User: The target is a bacterial DUF3990 domain-containing protein: MTGSYKLSPLIGFHGCERDVAERVFAGETHLNSSENDYDWLGSGIYFWVDSYERAIDWARSSKKIKDPYVVGAFIDPGYCLNLTDFGVNDELKRAFSLLKSTFDCAGESLPKNSTSHHNTLMVRRLDCAVINYLHQLRDEQDLSAFNTVYGVFEEGDSLFEGSALKERTHVQIAVRTPASILGYFRPQQLSNY

The starting minibinder is: MDDDRRRWFKSIKYDREGNKIRIEFEYYDDDGDARIETITFPVDPDDELLQEILEALRKIFED

Structure prediction before any mutation:
């Protein structure tokens, strides 16, 4: 059986313009999907799982955001491509193999993950391409579409000498089915307790 | 060539009528408009790569 198992509902945080956040809170609009080549979980509405601090840091670091803010969301992952589940690895490897074989036949180089950054996030063009191609393969075979993609990204140097922990490890979920967003909320910082 | 004109993978499609594989990329032109670039190459219907691609598609989704 190919596919991932249902996760519990999550809380996610999305960095954006305050004006965008206020319109979302007012019920005037929804958050938009990201479709950039550096969106390592593929196309979707991106959230940092549990980490307000990562979301606000990202928003503050963006050259395109003048008034940084964060939207909180209650997310039901539904049918989730969970990249921490060993059960999905074979499907991802097969998607990569098909992608690579086709590019080789065409004489084209695969996209590469890079050490360069976009707004404090490492660019992962290969991972993005493989995940987007996996979704395409499923759609072409009329299989159920994943509602979300969930992954852990290890980034930065070792947190301290000899450590396997990394400085900027974080968890993201990309929402492909907007109905998976159960509701939005205005975050309040809990660190002041 | 130029980082400002980088392209992104969109899809791989098989055109059975012409026995061609198409790889589609997206990029932004000089005016900032999204455009599609397509690389098309012919394949022999008996080509082992084509048959492996078609077989792998079935295997991925049936298992």
């Amino acid at each position: 059986m190919t596919g991932s198992y249902k996760l519990s509902p999550l809380i996610g945080f999305h960095g954006c313009e305050r004006d965008v956040a206020e319109r979302v809170f007012a019920g005037e609009t929804h958050l938009n999907s990201s479709e950039n080549d550096y969106d390592w979980l593929g196309s979707g509405i991106y959230f940092w799982v549990d980490s307000y601090e990562r979301a606000i840091d990202w928003a503050r670091s963006s050259k395109k955001i003048k008034d940084p803010y964060v939207v909180g969301a209650f997310i039901d992952p539904g049918y989730c491509l969970n990249l921490t589940d060993f059960g999905v690895n074979d499907e991802l490897k097969r998607a990569f193999s098909l992608l690579k074989s086709t590019f080789d036949c065409a004489g084209e180089s695969l996209p590469k993950n890079s050490t360069s950054h976009h707004n404090t996030l490492m660019v992962r063009r290969l991972d993005c391409a493989v995940i987007n191609y996996l979704h395409q393969l499923r759609d072409e075979q009329d299989l159920s579409a994943f509602n979300t993609v969930y992954g852990v990204f290890e980034e930065g140097d070792s947190l301290f000498e000899g450590s396997a922990l990394k400085e900027r490890t974080h968890v993201q979920i990309a929402v492909r089915t907007p109905a998976s967003i159960l509701g939005y909320f205005r975050p309040q910082q809990l660190s002041n307790y | 060539m130029d980082d400002d004109r980088r392209r992104w993978f969109k899809s791989i499609k098989y055109d059975r009528e012409g026995n061609k594989i198409r790889i589609e990329f997206e990029y932004y032109d000089d005016d900032g408009d999204a455009r599609i670039e397509t690389i098309t190459f012919p394949v022999d219907p008996d080509d082992e790569l084509l048959q492996e691609i078609l077989e792998a598609l079935r295997k991925i989704f049936e298992d």

Where is the site?

Model: It is mostly helical, spanning target E91 to A106 and A129 to Q141, with neighboring loops. All structures and binding outcomes here are computed, not observed.

User: S11K would impair recognition of the target. True?

Model: Not true; predicted recognition improves. The starting binder has no reliable pose, whereas this variant settles. K11, on the first strand, only grazes target Q136, which hardly explains the gain. This becomes the running best.

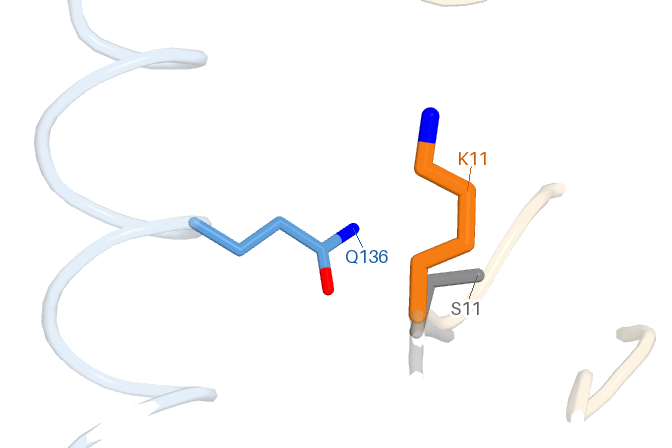
S11K near target Q136, with the old side chain gray, the new orange and target residues blue. The close-ups each come from a single predicted structure, whose polar contacts are dashed; the discussion ignores those that don't recur across predictions.

User: Can I order I12L without worrying about losing binding?

Model: No, predicted binding drops. First-strand I12 packs against target T102 and Y133, and its backbone hydrogen-bonds to Q136. Leucine leaves the pose uncertain despite being equally hydrophobic, suggesting that shape matters.

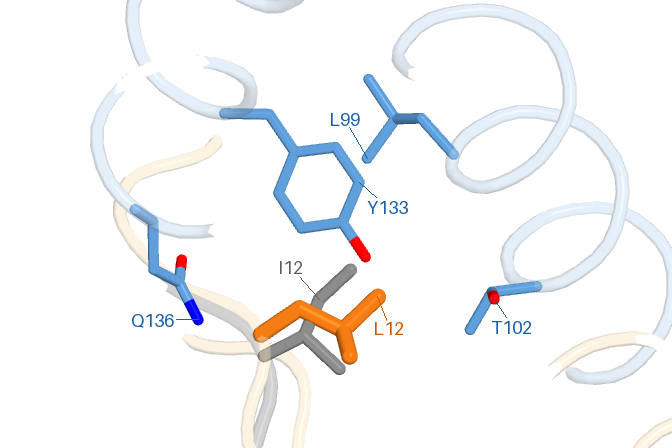
I12L beside target T102, Y133 and Q136.

User: Predict the direction in which F9M/I12D/L57R shifts affinity.

Model: Downward; predicted affinity drops, and no dependable pose remains. First-strand F9 normally rests against target L99, F103, A129 and Y133, while helical L57 has no lasting contact. Losing the ring or putting charge at position 12 could each spoil hydrophobic packing.

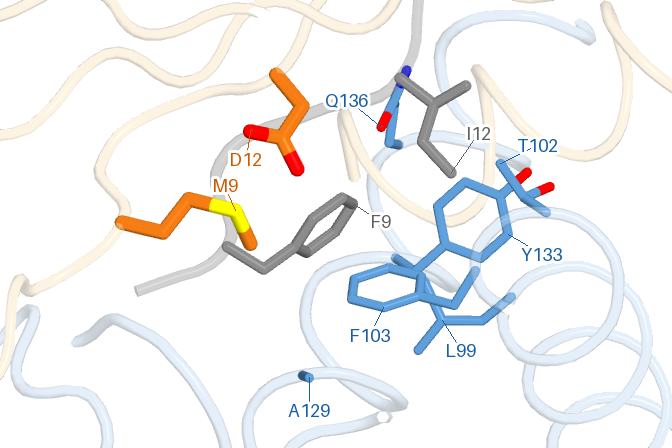
F9M/I12D overlaid near target F103 and Y133.

User: Would you expect I60R to help this binder engage the target?

Model: No, predicted engagement seems unaffected. This loop residue trades packing against target E140 for a glancing contact with Q141, so isoleucine appears dispensable here.

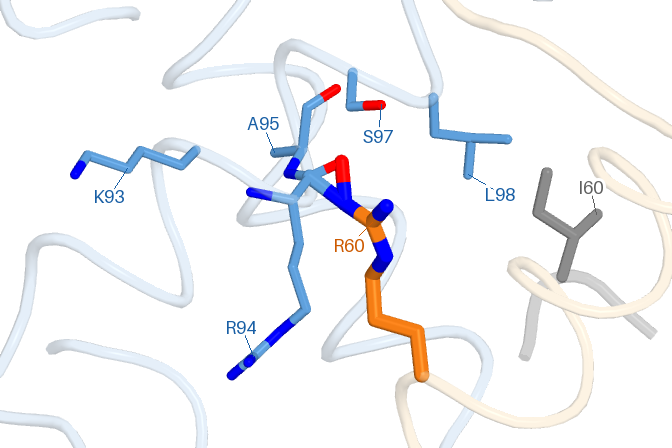
I60R with target R94, A95 and L98.

User: K10R/I12R would impair recognition. True?

Model: True, predicted recognition falls sharply, and the pose becomes unreliable. First-strand K10 only brushes target E35 and Q136, and arginine preserves its charge. A bulky charge replacing the well-packed I12 is the likelier cause.

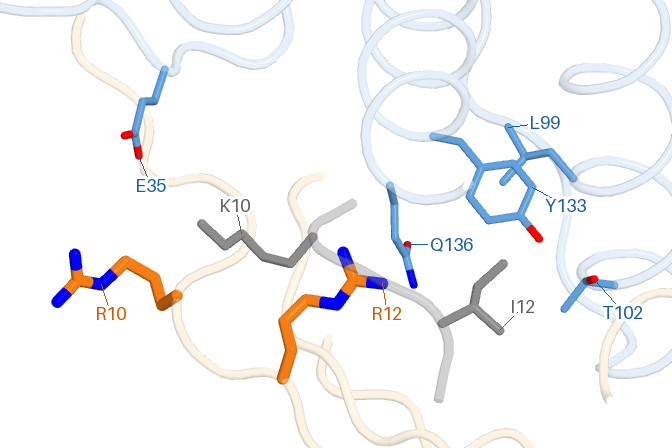
K10R/I12R overlaid near target E35, T102 and Y133.

User: Can I order K11R/F41M/R58W without losing binding?

Model: Yes, predicted binding holds steady. R11 still skims target Q136. On the third strand, M41 keeps phenylalanine's packing against target C105 and A106 but loses T102. Helical position 58 stays off the interface. The running best is unchanged.

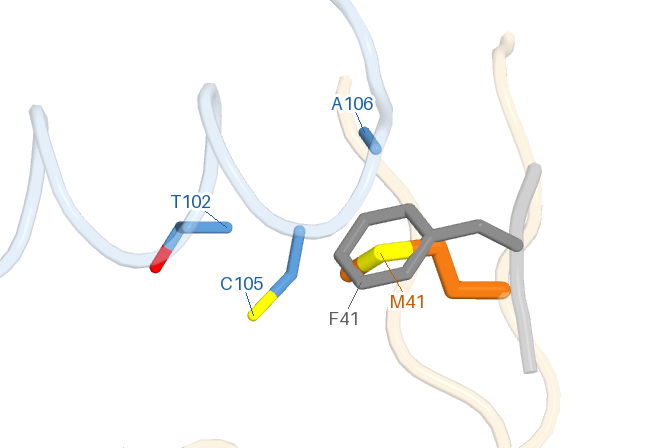
F41M beside target T102, C105 and A106.

User: Which way does F25N/A56G/I60R shift affinity?

Model: Far downward in the prediction, with no clear pose. I60R alone is neutral, so suspicion falls on the others. Second-strand F25 gives up the ring that packs against target F103. A56 has no stable target contact, but glycine may loosen its helix.

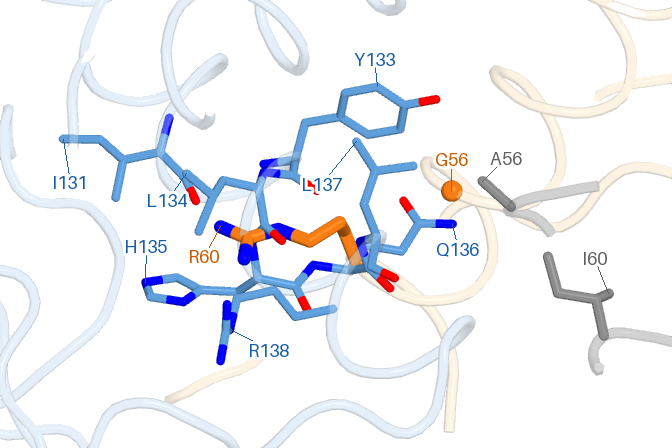
A56G/I60R overlaid near target Y133, Q136 and L137.

User: Would you expect W8S to help?

Model: No, predicted engagement stays level. Serine contacts target D37 just as tryptophan does, so this first-strand position apparently needs no large ring.

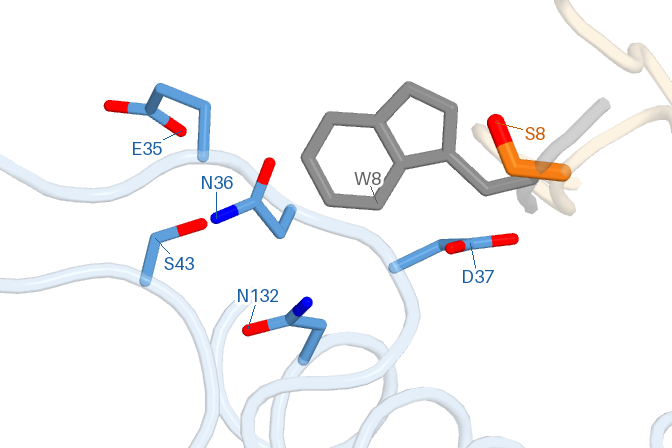
W8S beside target D37.

User: I39V/L57H would impair recognition. True?

Model: Not true; predicted recognition improves. Third-strand V39 retains isoleucine's packing against target E108. Unlike leucine, H57 reaches the target, hydrogen-bonding to Y133 and packing against it and E140. Binder E52 also meets target L98, and binder A56 gains a backbone hydrogen bond with target Q141. Histidine's polar ring plausibly helps, though neither change is isolated. Both join the running best.

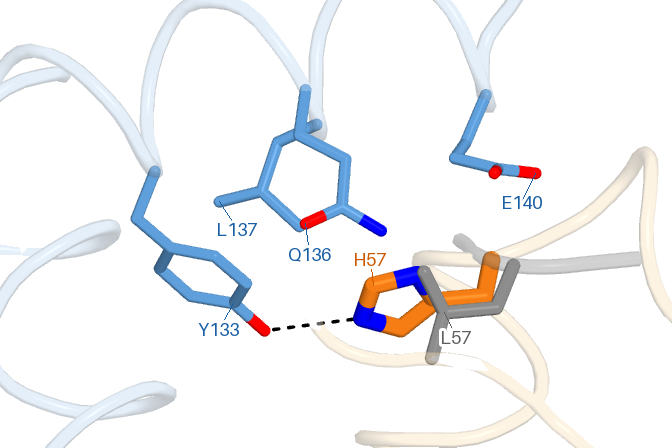
L57H beside target Y133 and E140.

User: Is I12N safe to order?

Model: No, predicted binding drops steeply, and the pose is unresolved. Asparagine is near isoleucine in size, but its polar amide probably cannot replace the hydrophobic packing against target T102 and Y133.

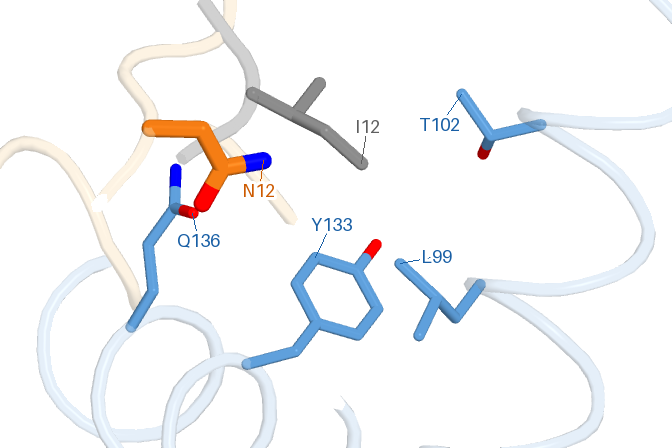
I12N overlaid near target T102 and Y133.

User: Predict how R6A/I23L shifts affinity.

Model: Downward; modelled affinity drops. Loop residue R6 packs against target R125 despite their like charges, and alanine removes both contact and repulsion. Second-strand L23 keeps target T102 and F103 and adds A106. These contacts don't clearly explain the decline.

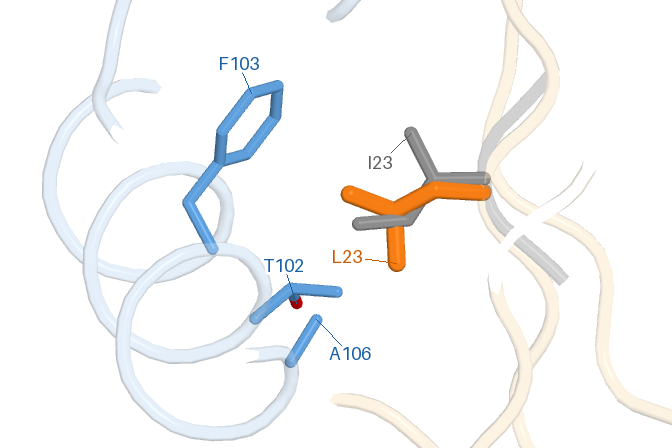
I23L beside target T102, F103 and A106.

User: Would you expect F9I/K59M to help?

Model: No, it is predicted to hinder engagement severely, leaving no trustworthy pose. F9 loses its ring. Helical K59 packs against target E140 and forms a salt bridge and hydrogen bond with D139, which methionine's side chain cannot reproduce. Either loss could matter.

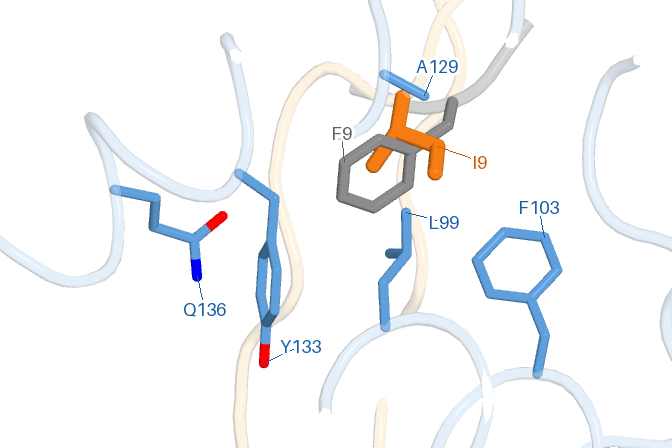
F9I beside target L99, F103, A129 and Y133.

User: F9I alone would impair recognition. True?

Model: True, predicted recognition falls sharply even with K59 intact, and the pose is again uncertain. Hydrophobicity seems insufficient: the patch formed by target L99, F103, A129 and Y133 probably needs phenylalanine's broad, flat ring.

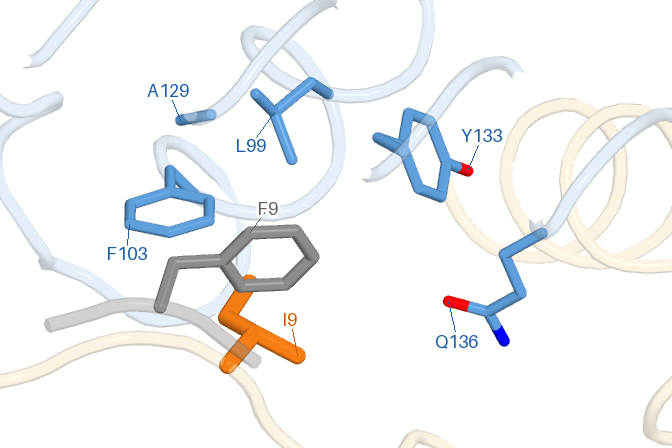
F9I overlaid near target L99, F103, A129 and Y133.

User: Can I order I21W without worrying?

Model: No, predicted binding weakens. Second-strand I21 lightly touches target T102, while tryptophan finds no consistent partner. Binder I53 loses target S101 and T102, and binder A56 loses its bond with target Q141, suggesting that the bulk disturbs the neighboring helix.

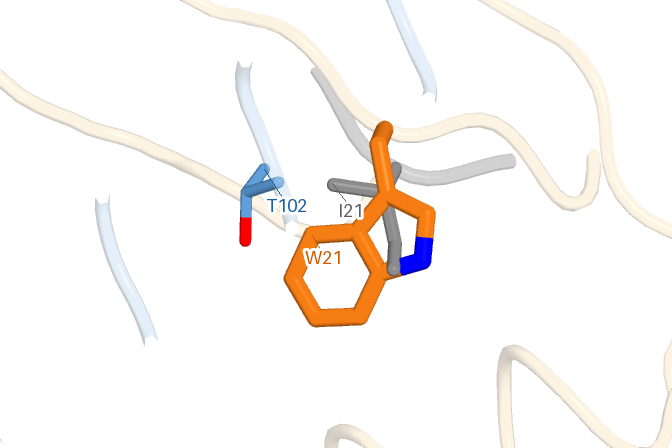
I21W near target T102.

User: Which direction does V39T move affinity?

Model: Neither; predicted affinity is about unchanged. Threonine keeps valine's packing against target E108 and adds a hydrogen bond to it, but binder A56 loses its bond with target Q141. The effects may cancel, and V39 stays.

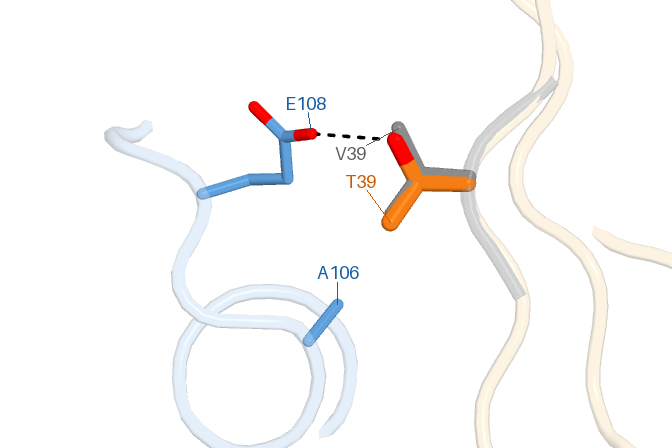
V39T beside target A106 and E108.

User: Would you expect F41K to help?

Model: Yes, predicted engagement improves. Lysine gives up target T102 and C105, keeps A106 and forms a salt bridge with E108, whose charge plausibly suits it. The pose also shifts: binder W8 gains target V123, R125 and C128, while binder I23, V39 and E52 lose contacts, so the bridge may be only part of the reason. This is the new running best.

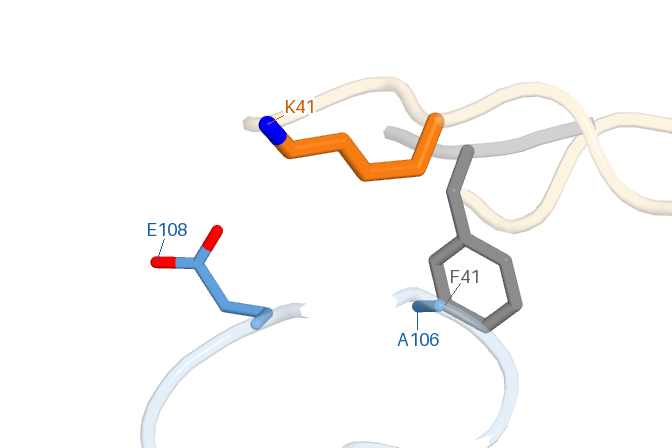
F41K beside target A106 and E108.

User: D63N would impair recognition. True?

Model: True, predicted recognition declines, though neither residue at the binder's tail holds a target contact. Binder I12 gains target F103, but binder F25 loses it, binder H57 loses target E140, and binder E26 approaches the like-charged target D39. The effect seems indirect.

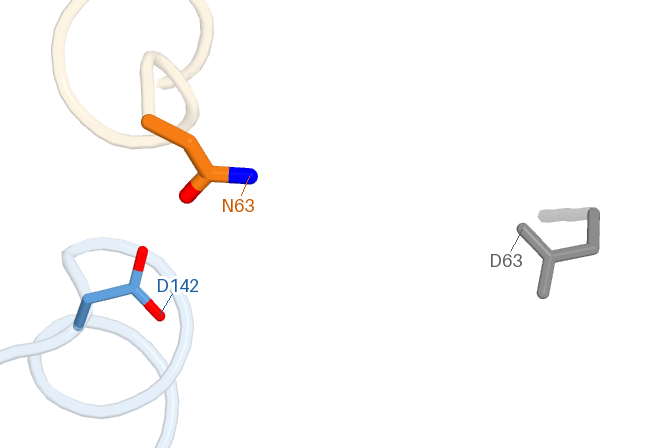
D63N near target D142.

User: Can I order R7K/L50Q/D63N without losing binding?

Model: Yes, predicted binding improves. In the loop, K7 weakens arginine's salt bridge with target E108 to a passing touch. Helical Q50 packs against target C105 as leucine does, and N63 grazes target R94. The pose shifts: binder W8 loses its recently gained contacts, binder K10 forms a salt bridge with target E35, and binder Y14 packs against and hydrogen-bonds to target T102. That repositioning may explain the gain, but no single change earns the credit. All are carried forward.

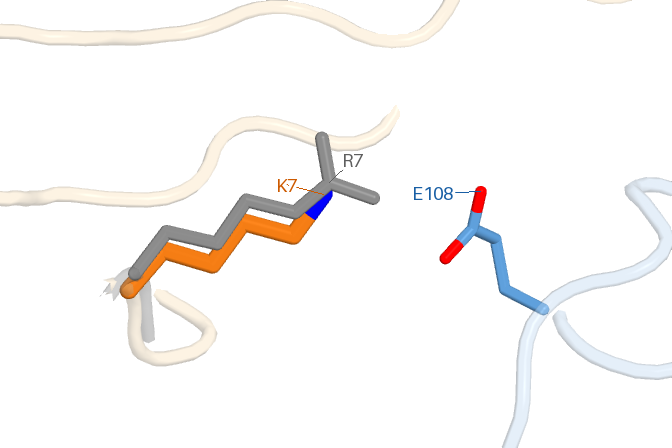
R7K near target E108.

User: Which design is best overall?

Model: The one carrying R7K/S11K/I39V/F41K/L50Q/L57H/D63N, with a confident interface and far better predicted binding than the start: MDDDRRKWFKKIKYDREGNKIRIEFEYYDDDGDARIETVTKPVDPDDELQQEILEAHRKIFEN

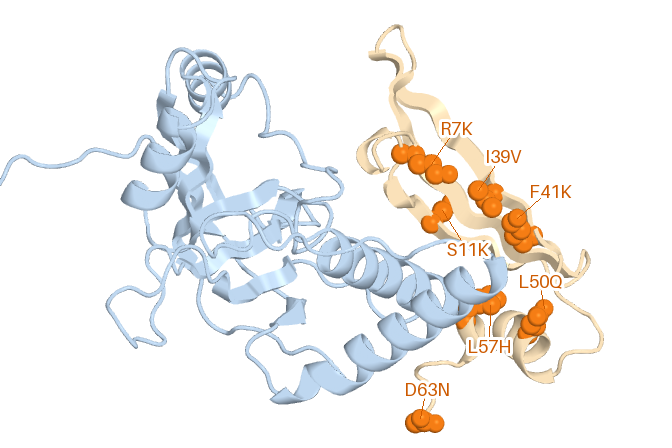
The final complex, target pale blue and binder pale orange, with changed side chains as orange spheres.

User: What does this target want from a binder?

Model: The predictions favor a hydrophobic strand face against target L99, T102, F103 and Y133. Binder position 9 suits an aromatic ring and position 12 isoleucine, supported by I21, I23 and F25. Further along the binder, I53 meets target S101 and C105, and F61 packs against target L134, L137 and L143, though neither is varied here.

Around that core, the predictions favor polar binder residues: K10 pairs with target E35, Y14 hydrogen-bonds to target T102 and Y133, and H57 to target E140 and Q141. Lysine is favored at 11 and 41, although K41's salt bridge is absent from the final pose. Positions 8, 39 and 60 tolerate the polar replacements tried.

Avoid replacing F9 with isoleucine, putting leucine, polar or charged residues at 12, or crowding 21 with tryptophan. D63N is disfavored alone yet belongs to a favorable combination, so judge such changes in context.